Student: How does the starting nanobody sit on its target, a bacterial arsenate reductase?

Target: MTLYGLPTCSLCAAALKAFAAADIAVTFRDIRADPLTAEEWAPLIHEFGSTLIDRKSPAYRSLSAFLRESDTDAQLLANPVLMARPVITDGTRFTLGWDAPQQAAWGL

Nanobody, numbered sequentially along the chain: EVQLVESGGGLVQAGESLRLSCAASGSVVSKYLVGWYRQPPGKQREGVAAISSSGSIVYAESVKGRFAISKANAKNTVYLQMNSLRPEDTAVYYCKVWSGKRDYWGQGTQVTVSS

Predicted complex (target, then binder):
């Protein structure tokens, strides 16, 4: 099971704490320090489509105008920090965010 | 480290075509977003075109329908076909790779379009 996010993200930290308290093993993937390849992005983009982009983030506001018109894959390849967080998957189940429905999906 | 070398620039007359090439070190073209920026005389560097590893393409509005970006993964090379060139396309053209951690730039190739 992998959690994709940033160490500075409060929702990512909250999710990691919850998994640790429940003795659920999860691998943290820091998407800035260890960027995803296009092959790794593909299943996430397939699942979430354009909702994978956090359009309210400072990273999106800093995105050059011509790249704002690009597709989701190009935007995430240009700046992985655009990804809405956390994204959690075991290879079959995928969740985005850390509200009650996402927590329940992982037995928390 | 990624090294980028642009070629294909030159002096042409308005309405003519040029094809730019960007040769990259390593297998970066198959893995990353790659593209072209340009810096017109006395102006800021501006985006021209980009192509993703999956082949998704974006163009600046000013070049749509005239320019075409493409790539050859096996040659680790990105191309910019520039048709119907205008004097306002005069600029230094730069290849760029977005690696996720840092961006890499080439040294640039001059394109000059005379009327």

Tutor: The structures and binding outcomes are all computed, and none has been measured. In CDR2, S52, S54 and S56 hydrogen-bond to target D73. Binder Y37, A50 and V58 gather around target F66, while binder L33 and W98 together cover target L67, A74, L77 and A78. In CDR3, K101 rests against target P35.

Student: Evaluate the nanobody mutations G to D at position 55 and S to T at position 99: better, worse or equivalent?

Tutor: Equivalent, by prediction. Position 55 makes no lasting contact either way, and 99 still only grazes target P35. Binder K101 gains a hydrogen bond to the backbone of target A33, without evident benefit. Neither mutation is kept.

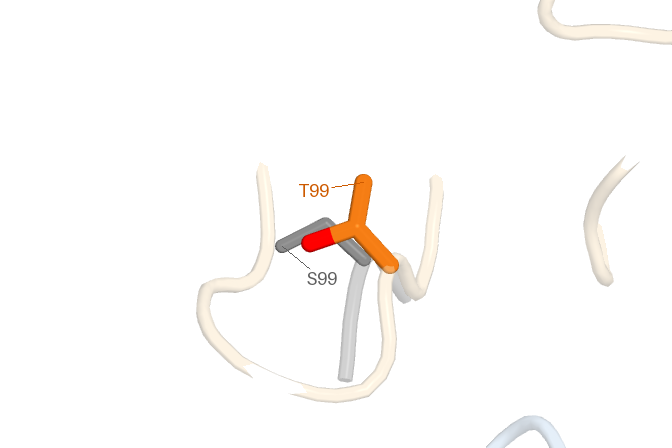
S to T at position 99, old side chain gray and new orange, with no target residue (otherwise blue) close enough to draw. These views use one predicted model apiece and draw its polar contacts as dashes; the text counts only contacts that most of the models share.

Student: Might S to K at position 56 with G to N at position 100 bind more poorly?

Tutor: Yes, far poorer binding is expected, and no reliable pose emerges. Binder S56 donates a hydrogen bond to target D73, and G100 skims target P35, L77 and P80. Either larger replacement could disturb that fit.

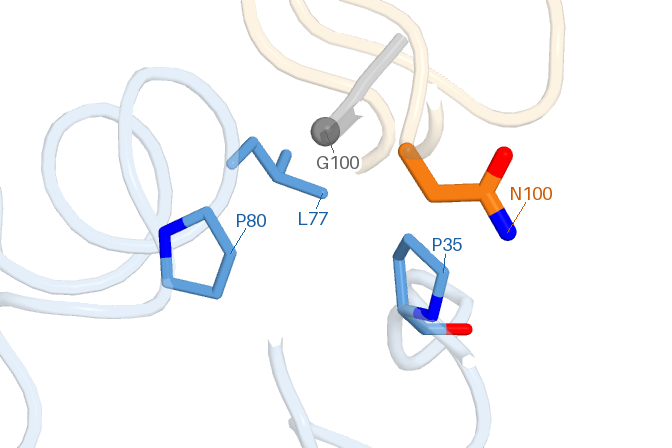
G to N at position 100, overlaid on the earlier pose beside target P35, L77 and P80.

Student: Is S to D at position 99 a downgrade?

Tutor: Yes, a large predicted downgrade, with no dependable pose. The serine only brushes target P35, so its contacts don't explain why a carboxylate fares so badly.

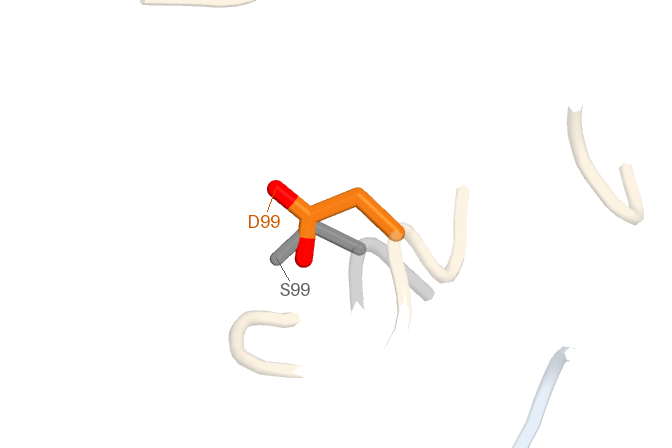
S to D at position 99, with no target residue close enough to draw.

Student: How do S to R at position 52 and S to N at position 54 compare?

Tutor: Much worse in predicted binding, and the pose is uncertain. Both serines offer small hydroxyls to target D73. Arginine complements its charge, but may be too long for the space.

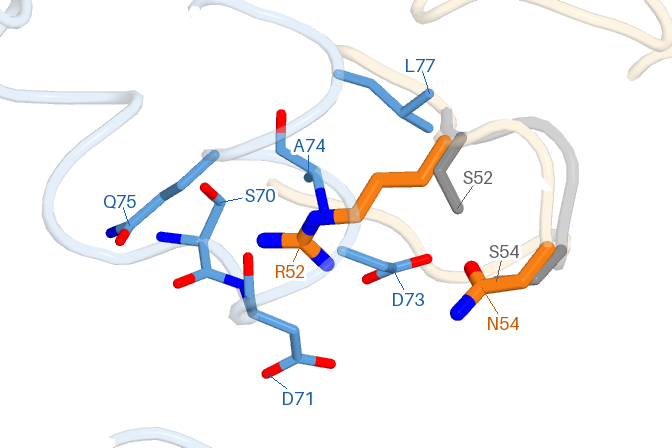
Binder R52 and N54, overlaid on the earlier pose beside target S70, D71, D73, A74, Q75 and L77.

Student: Might K to E at position 101 weaken binding?

Tutor: Yes, weaker binding is expected. Both side chains lie against target P35, and binder K31 even gains a backbone hydrogen bond with target A38. Charge reversal may be responsible, though the contacts don't show how.

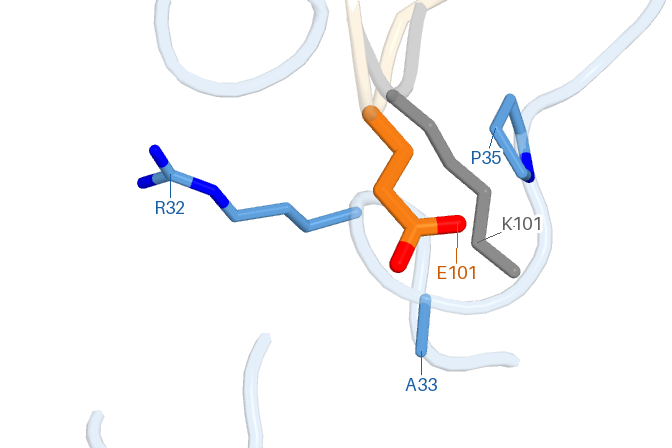
K to E at position 101, with target R32, A33 and P35.

Student: Should S to G at position 99 with K to T at position 101 count as a downgrade?

Tutor: No, the prediction is a lateral move. Glycine loses a faint touch on target P35, while threonine takes over lysine's packing there, suggesting that positive charge is dispensable. The starting design stays.

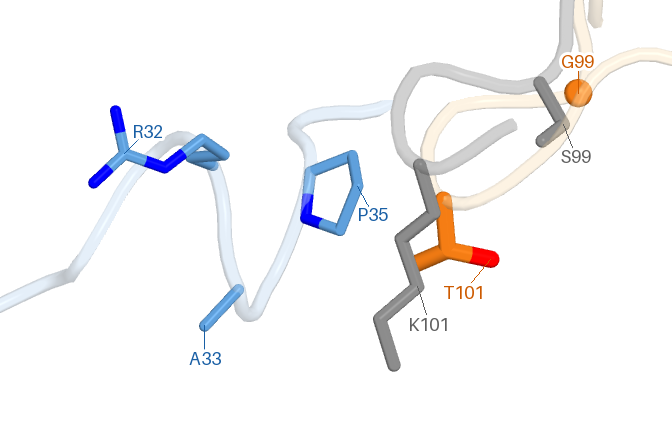
Binder mutations to T101 and G99, with target R32, A33 and P35.

Student: Evaluate S to G at position 56 with Y to L at position 59.

Tutor: A worse binder, as modelled. Glycine has no hydroxyl for target D73. Position 59 still grazes target F66, but both it and binder V58 lose touch with target E69. Either mutation could be responsible.

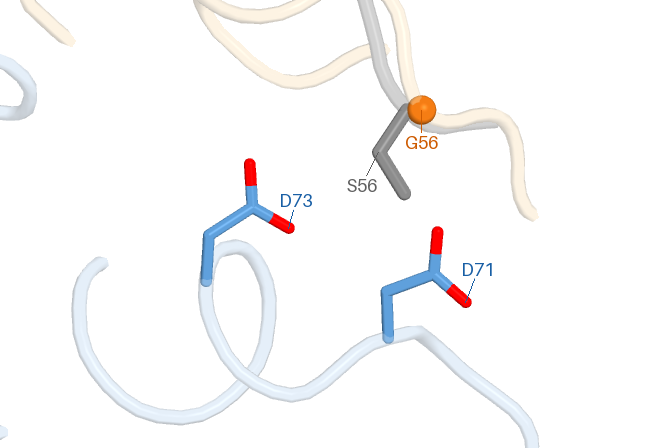
S to G at position 56, with target D71 and D73.

Student: Would S to D at position 56 with G to A at position 100 bind less well?

Tutor: Yes, much weaker binding is predicted, without a trustworthy pose. Aspartate replaces a hydrogen-bond donor with a negative charge beside acidic target D73. Repulsion is plausible, although the alanine's share isn't isolated.

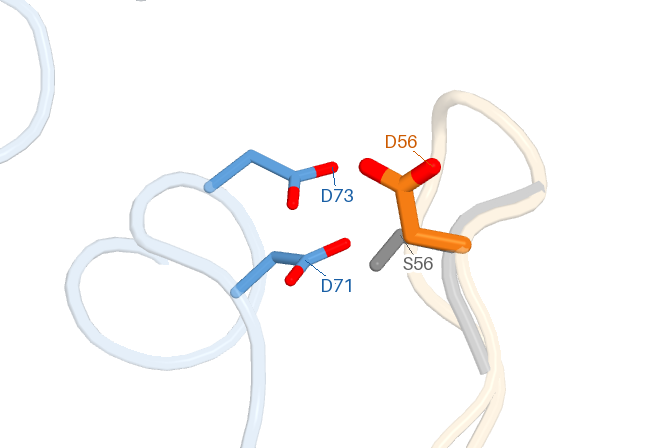
S to D at position 56, overlaid on the earlier pose beside target D71 and D73.

Student: Is S to D at position 53 with S to G at position 99 a step down?

Tutor: Yes, a predicted step down. Binder D53 packs against target A38, which serine only skims, and G99 stays marginal. However, binder S52 loses its packing on target A74, and V58 on target E69, so the new contact may shift CDR2.

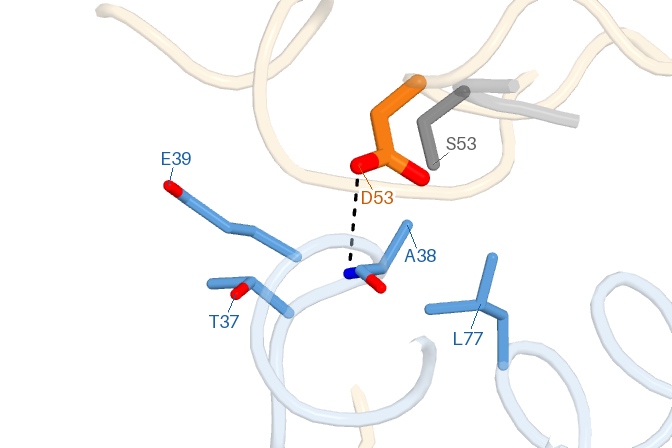
S to D at position 53, with target T37, A38, E39 and L77.

Student: Better, worse or equivalent: S to A at position 56 with S to N at position 99?

Tutor: Far worse, by prediction, with no settled pose. Alanine cannot keep serine's hydrogen bond to target D73, but position 99 is sensitive too, so both may contribute.

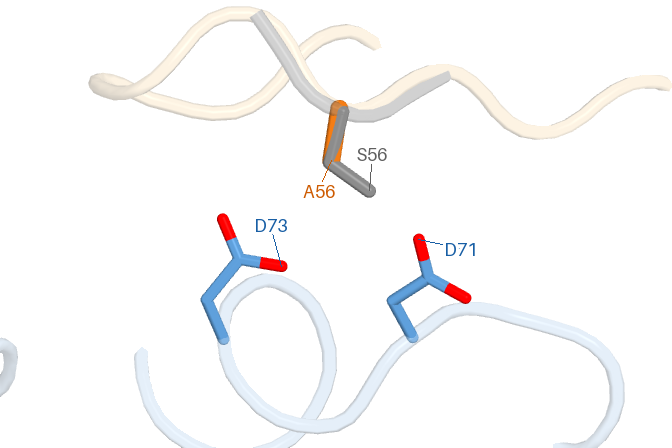
S to A at position 56, overlaid on the earlier pose beside target D71 and D73.

Student: Might G to D at position 100 bind more poorly?

Tutor: No, similar binding is expected. Aspartate settles against target P35 while binder K101 loses that contact, perhaps an even trade. It isn't carried forward.

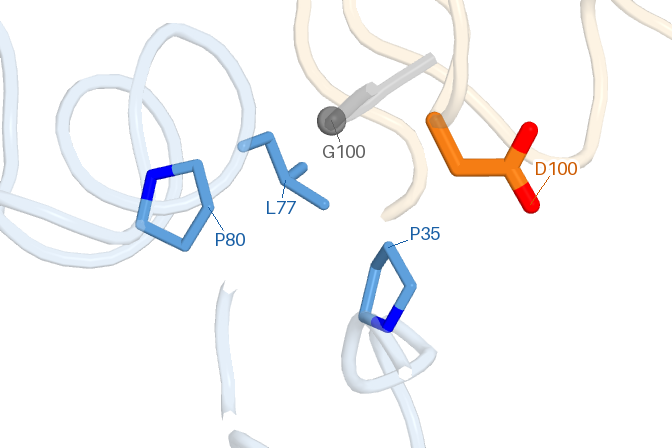
G to D at position 100, with target P35, L77 and P80.

Student: Is S to K at position 56 with V to F at position 58 a downgrade?

Tutor: Yes, a severe one in the predictions. Lysine trades the hydrogen bond to target D73 for a salt bridge with D71. Phenylalanine meets target S70, D71 and A74, abandoning valine's partners F66 and E69. Binder S54 also loses target D73, and S52 its packing on target A74. The new contacts apparently cannot replace the old.

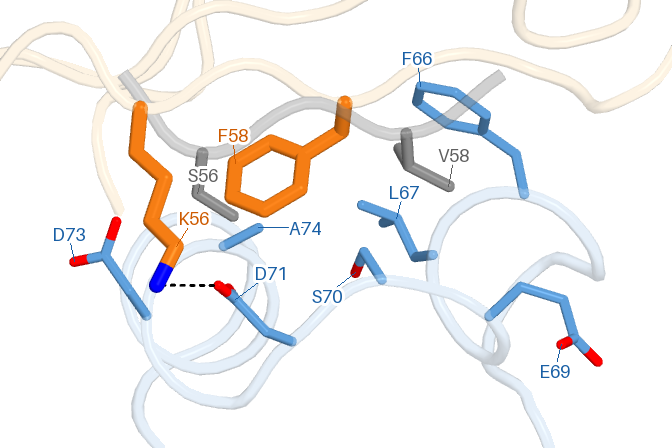
Binder mutations to F58 and K56, with target residues including F66, D71 and D73.

Student: Evaluate S to T at position 99 alone.

Tutor: A better predicted binder, and now the best design so far. Threonine grazes target P35 just as serine does, so contacts don't explain it; its branched side chain might steady CDR3. In the earlier pairing, binder D55 apparently offsets the gain.

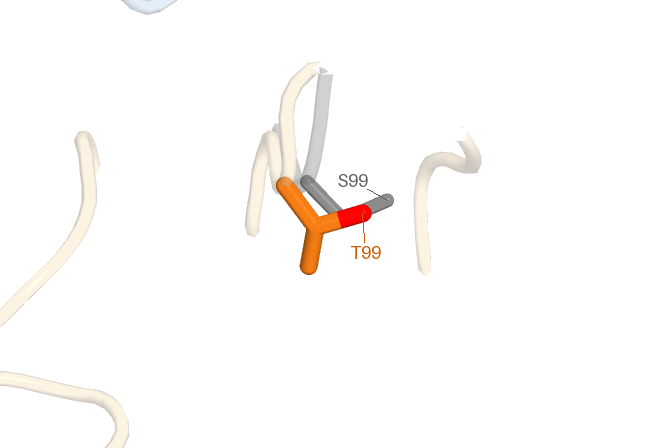
S to T at position 99, with no target residue near enough to show.

Student: Might adding A to S at position 50 weaken binding?

Tutor: Yes, far weaker binding is expected. Serine still meets target F66, but a polar hydroxyl probably suits that hydrophobic ring poorly. Binder S56 also switches its hydrogen bond from target D73 to D71. Alanine stays.

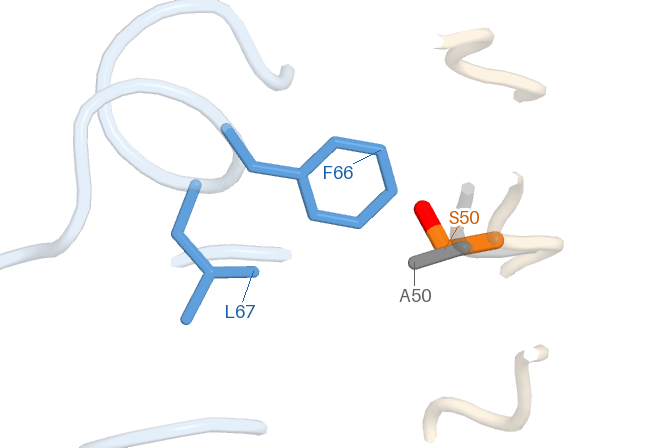
A to S at position 50, with target F66 and L67.

Student: Is S to G at position 53 with G to A at position 100 a downgrade from the best design so far?

Tutor: No, a predicted upgrade, and both join T99. Position 53 still skims target A38 and L77, while alanine's methyl packs against target P35 and P80. Binder K31 gains packing on target T37 and a backbone hydrogen bond with A38, though binder S52 and S56 lose packing on target A74 and D71 respectively. Neither mutation can take sole credit.

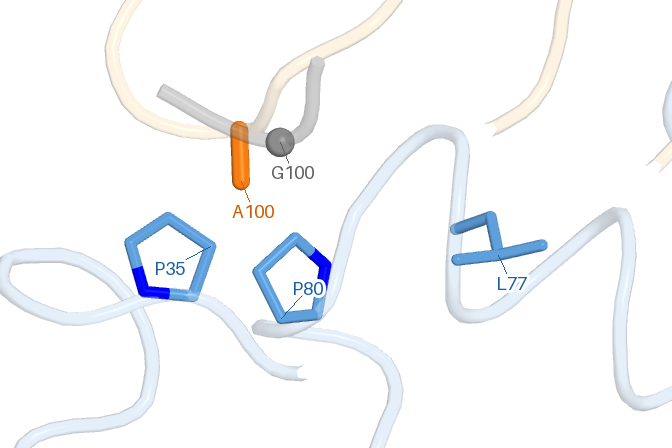
G to A at position 100, with target P35, L77 and P80.

Student: How do G to N at position 53 and Y to L at position 59 compare with that?

Tutor: Much worse, as modelled, so neither is kept. Asparagine presses against target A38 and L77, while position 59 still brushes target F66. Binder K31 loses both new contacts, and V58 loses target E69. Bulk at 53 may push the surfaces apart, but the leucine could also matter.

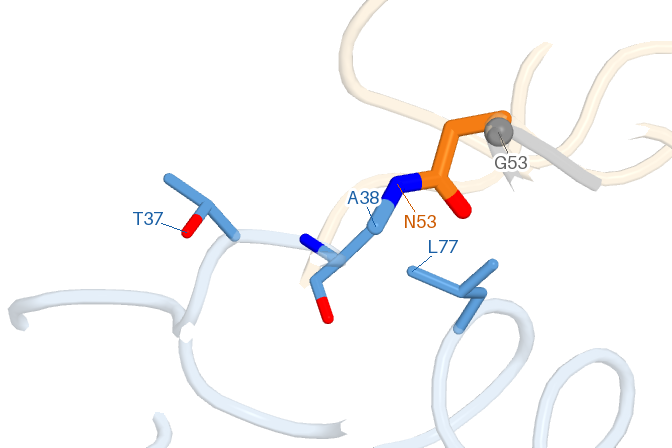
G to N at position 53, with target T37, A38 and L77.

Student: Might A to G at position 100 with R to Y at position 102 bind more poorly?

Tutor: No, it is expected to bind better, and becomes the best design so far. Glycine gives up alanine's packing on target P35 and P80, and neither residue at 102 holds a target contact. The contacts leave this gain unexplained.

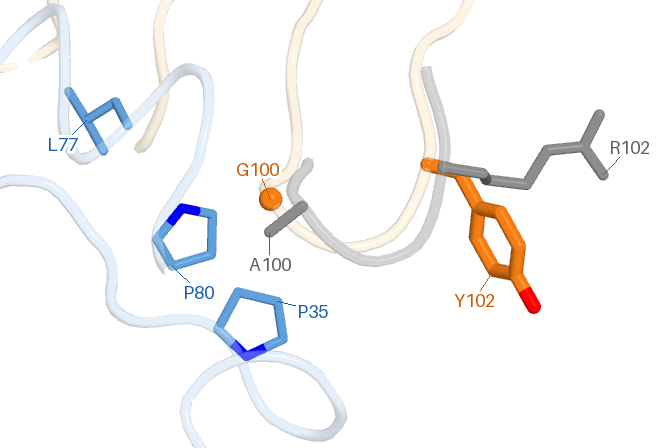
Binder mutations to G100 and Y102, with target P35, L77 and P80.

Student: Is S to R at position 52 with K to M at position 101 a downgrade?

Tutor: Yes, a large predicted downgrade, with no reliable pose. Methionine could plausibly mimic lysine's packing on target P35. Suspicion falls on arginine displacing the serine bonded to target D73, though it never appears alone.

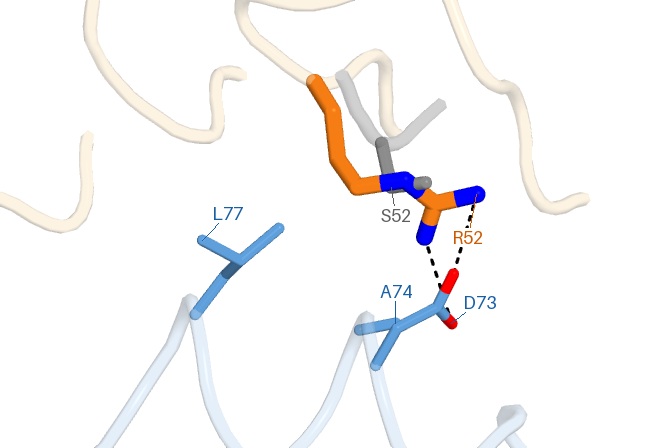
S to R at position 52, overlaid on the earlier pose beside target D73, A74 and L77.

Student: Which design is best overall?

Tutor: The one with S to G at position 53, S to T at position 99 and R to Y at position 102. It is predicted to bind far better than the start, with a confidently modelled interface.

Final sequence: EVQLVESGGGLVQAGESLRLSCAASGSVVSKYLVGWYRQPPGKQREGVAAISGSGSIVYAESVKGRFAISKANAKNTVYLQMNSLRPEDTAVYYCKVWTGKYDYWGQGTQVTVSS

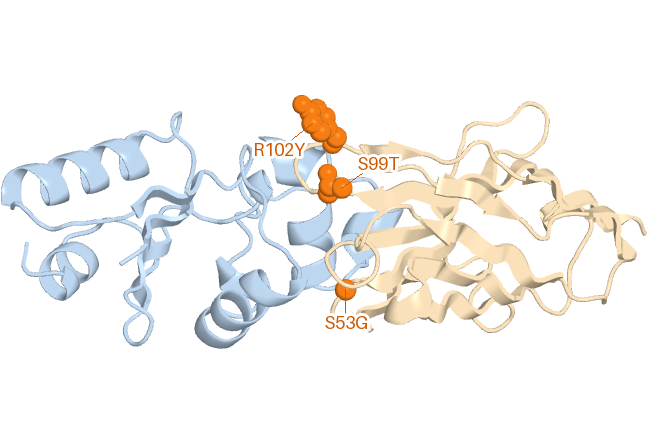
The final complex, target pale blue and binder pale orange, with side chains that differ from the start as orange spheres.

Student: What does this target want from a binder?

Tutor: The predictions favor small hydroxyls at binder positions 52, 54 and 56 around target D73, and compact nonpolar residues at 50 and 58 against target F66. Binder L33, Y37 and W98 supply hydrophobic packing, though no mutation probes them. In the best design, binder K31 and Y32 meet target T37, and binder K101 covers target P35.

They also favor threonine at 99 and, with less certain individual credit, glycine at 53 and tyrosine at 102. They argue against serine at 50, aspartate at 99 and glutamate at 101. Judging from paired mutations, they also discourage enlarging 53 or replacing the serines that hold target D73, even for a new salt bridge.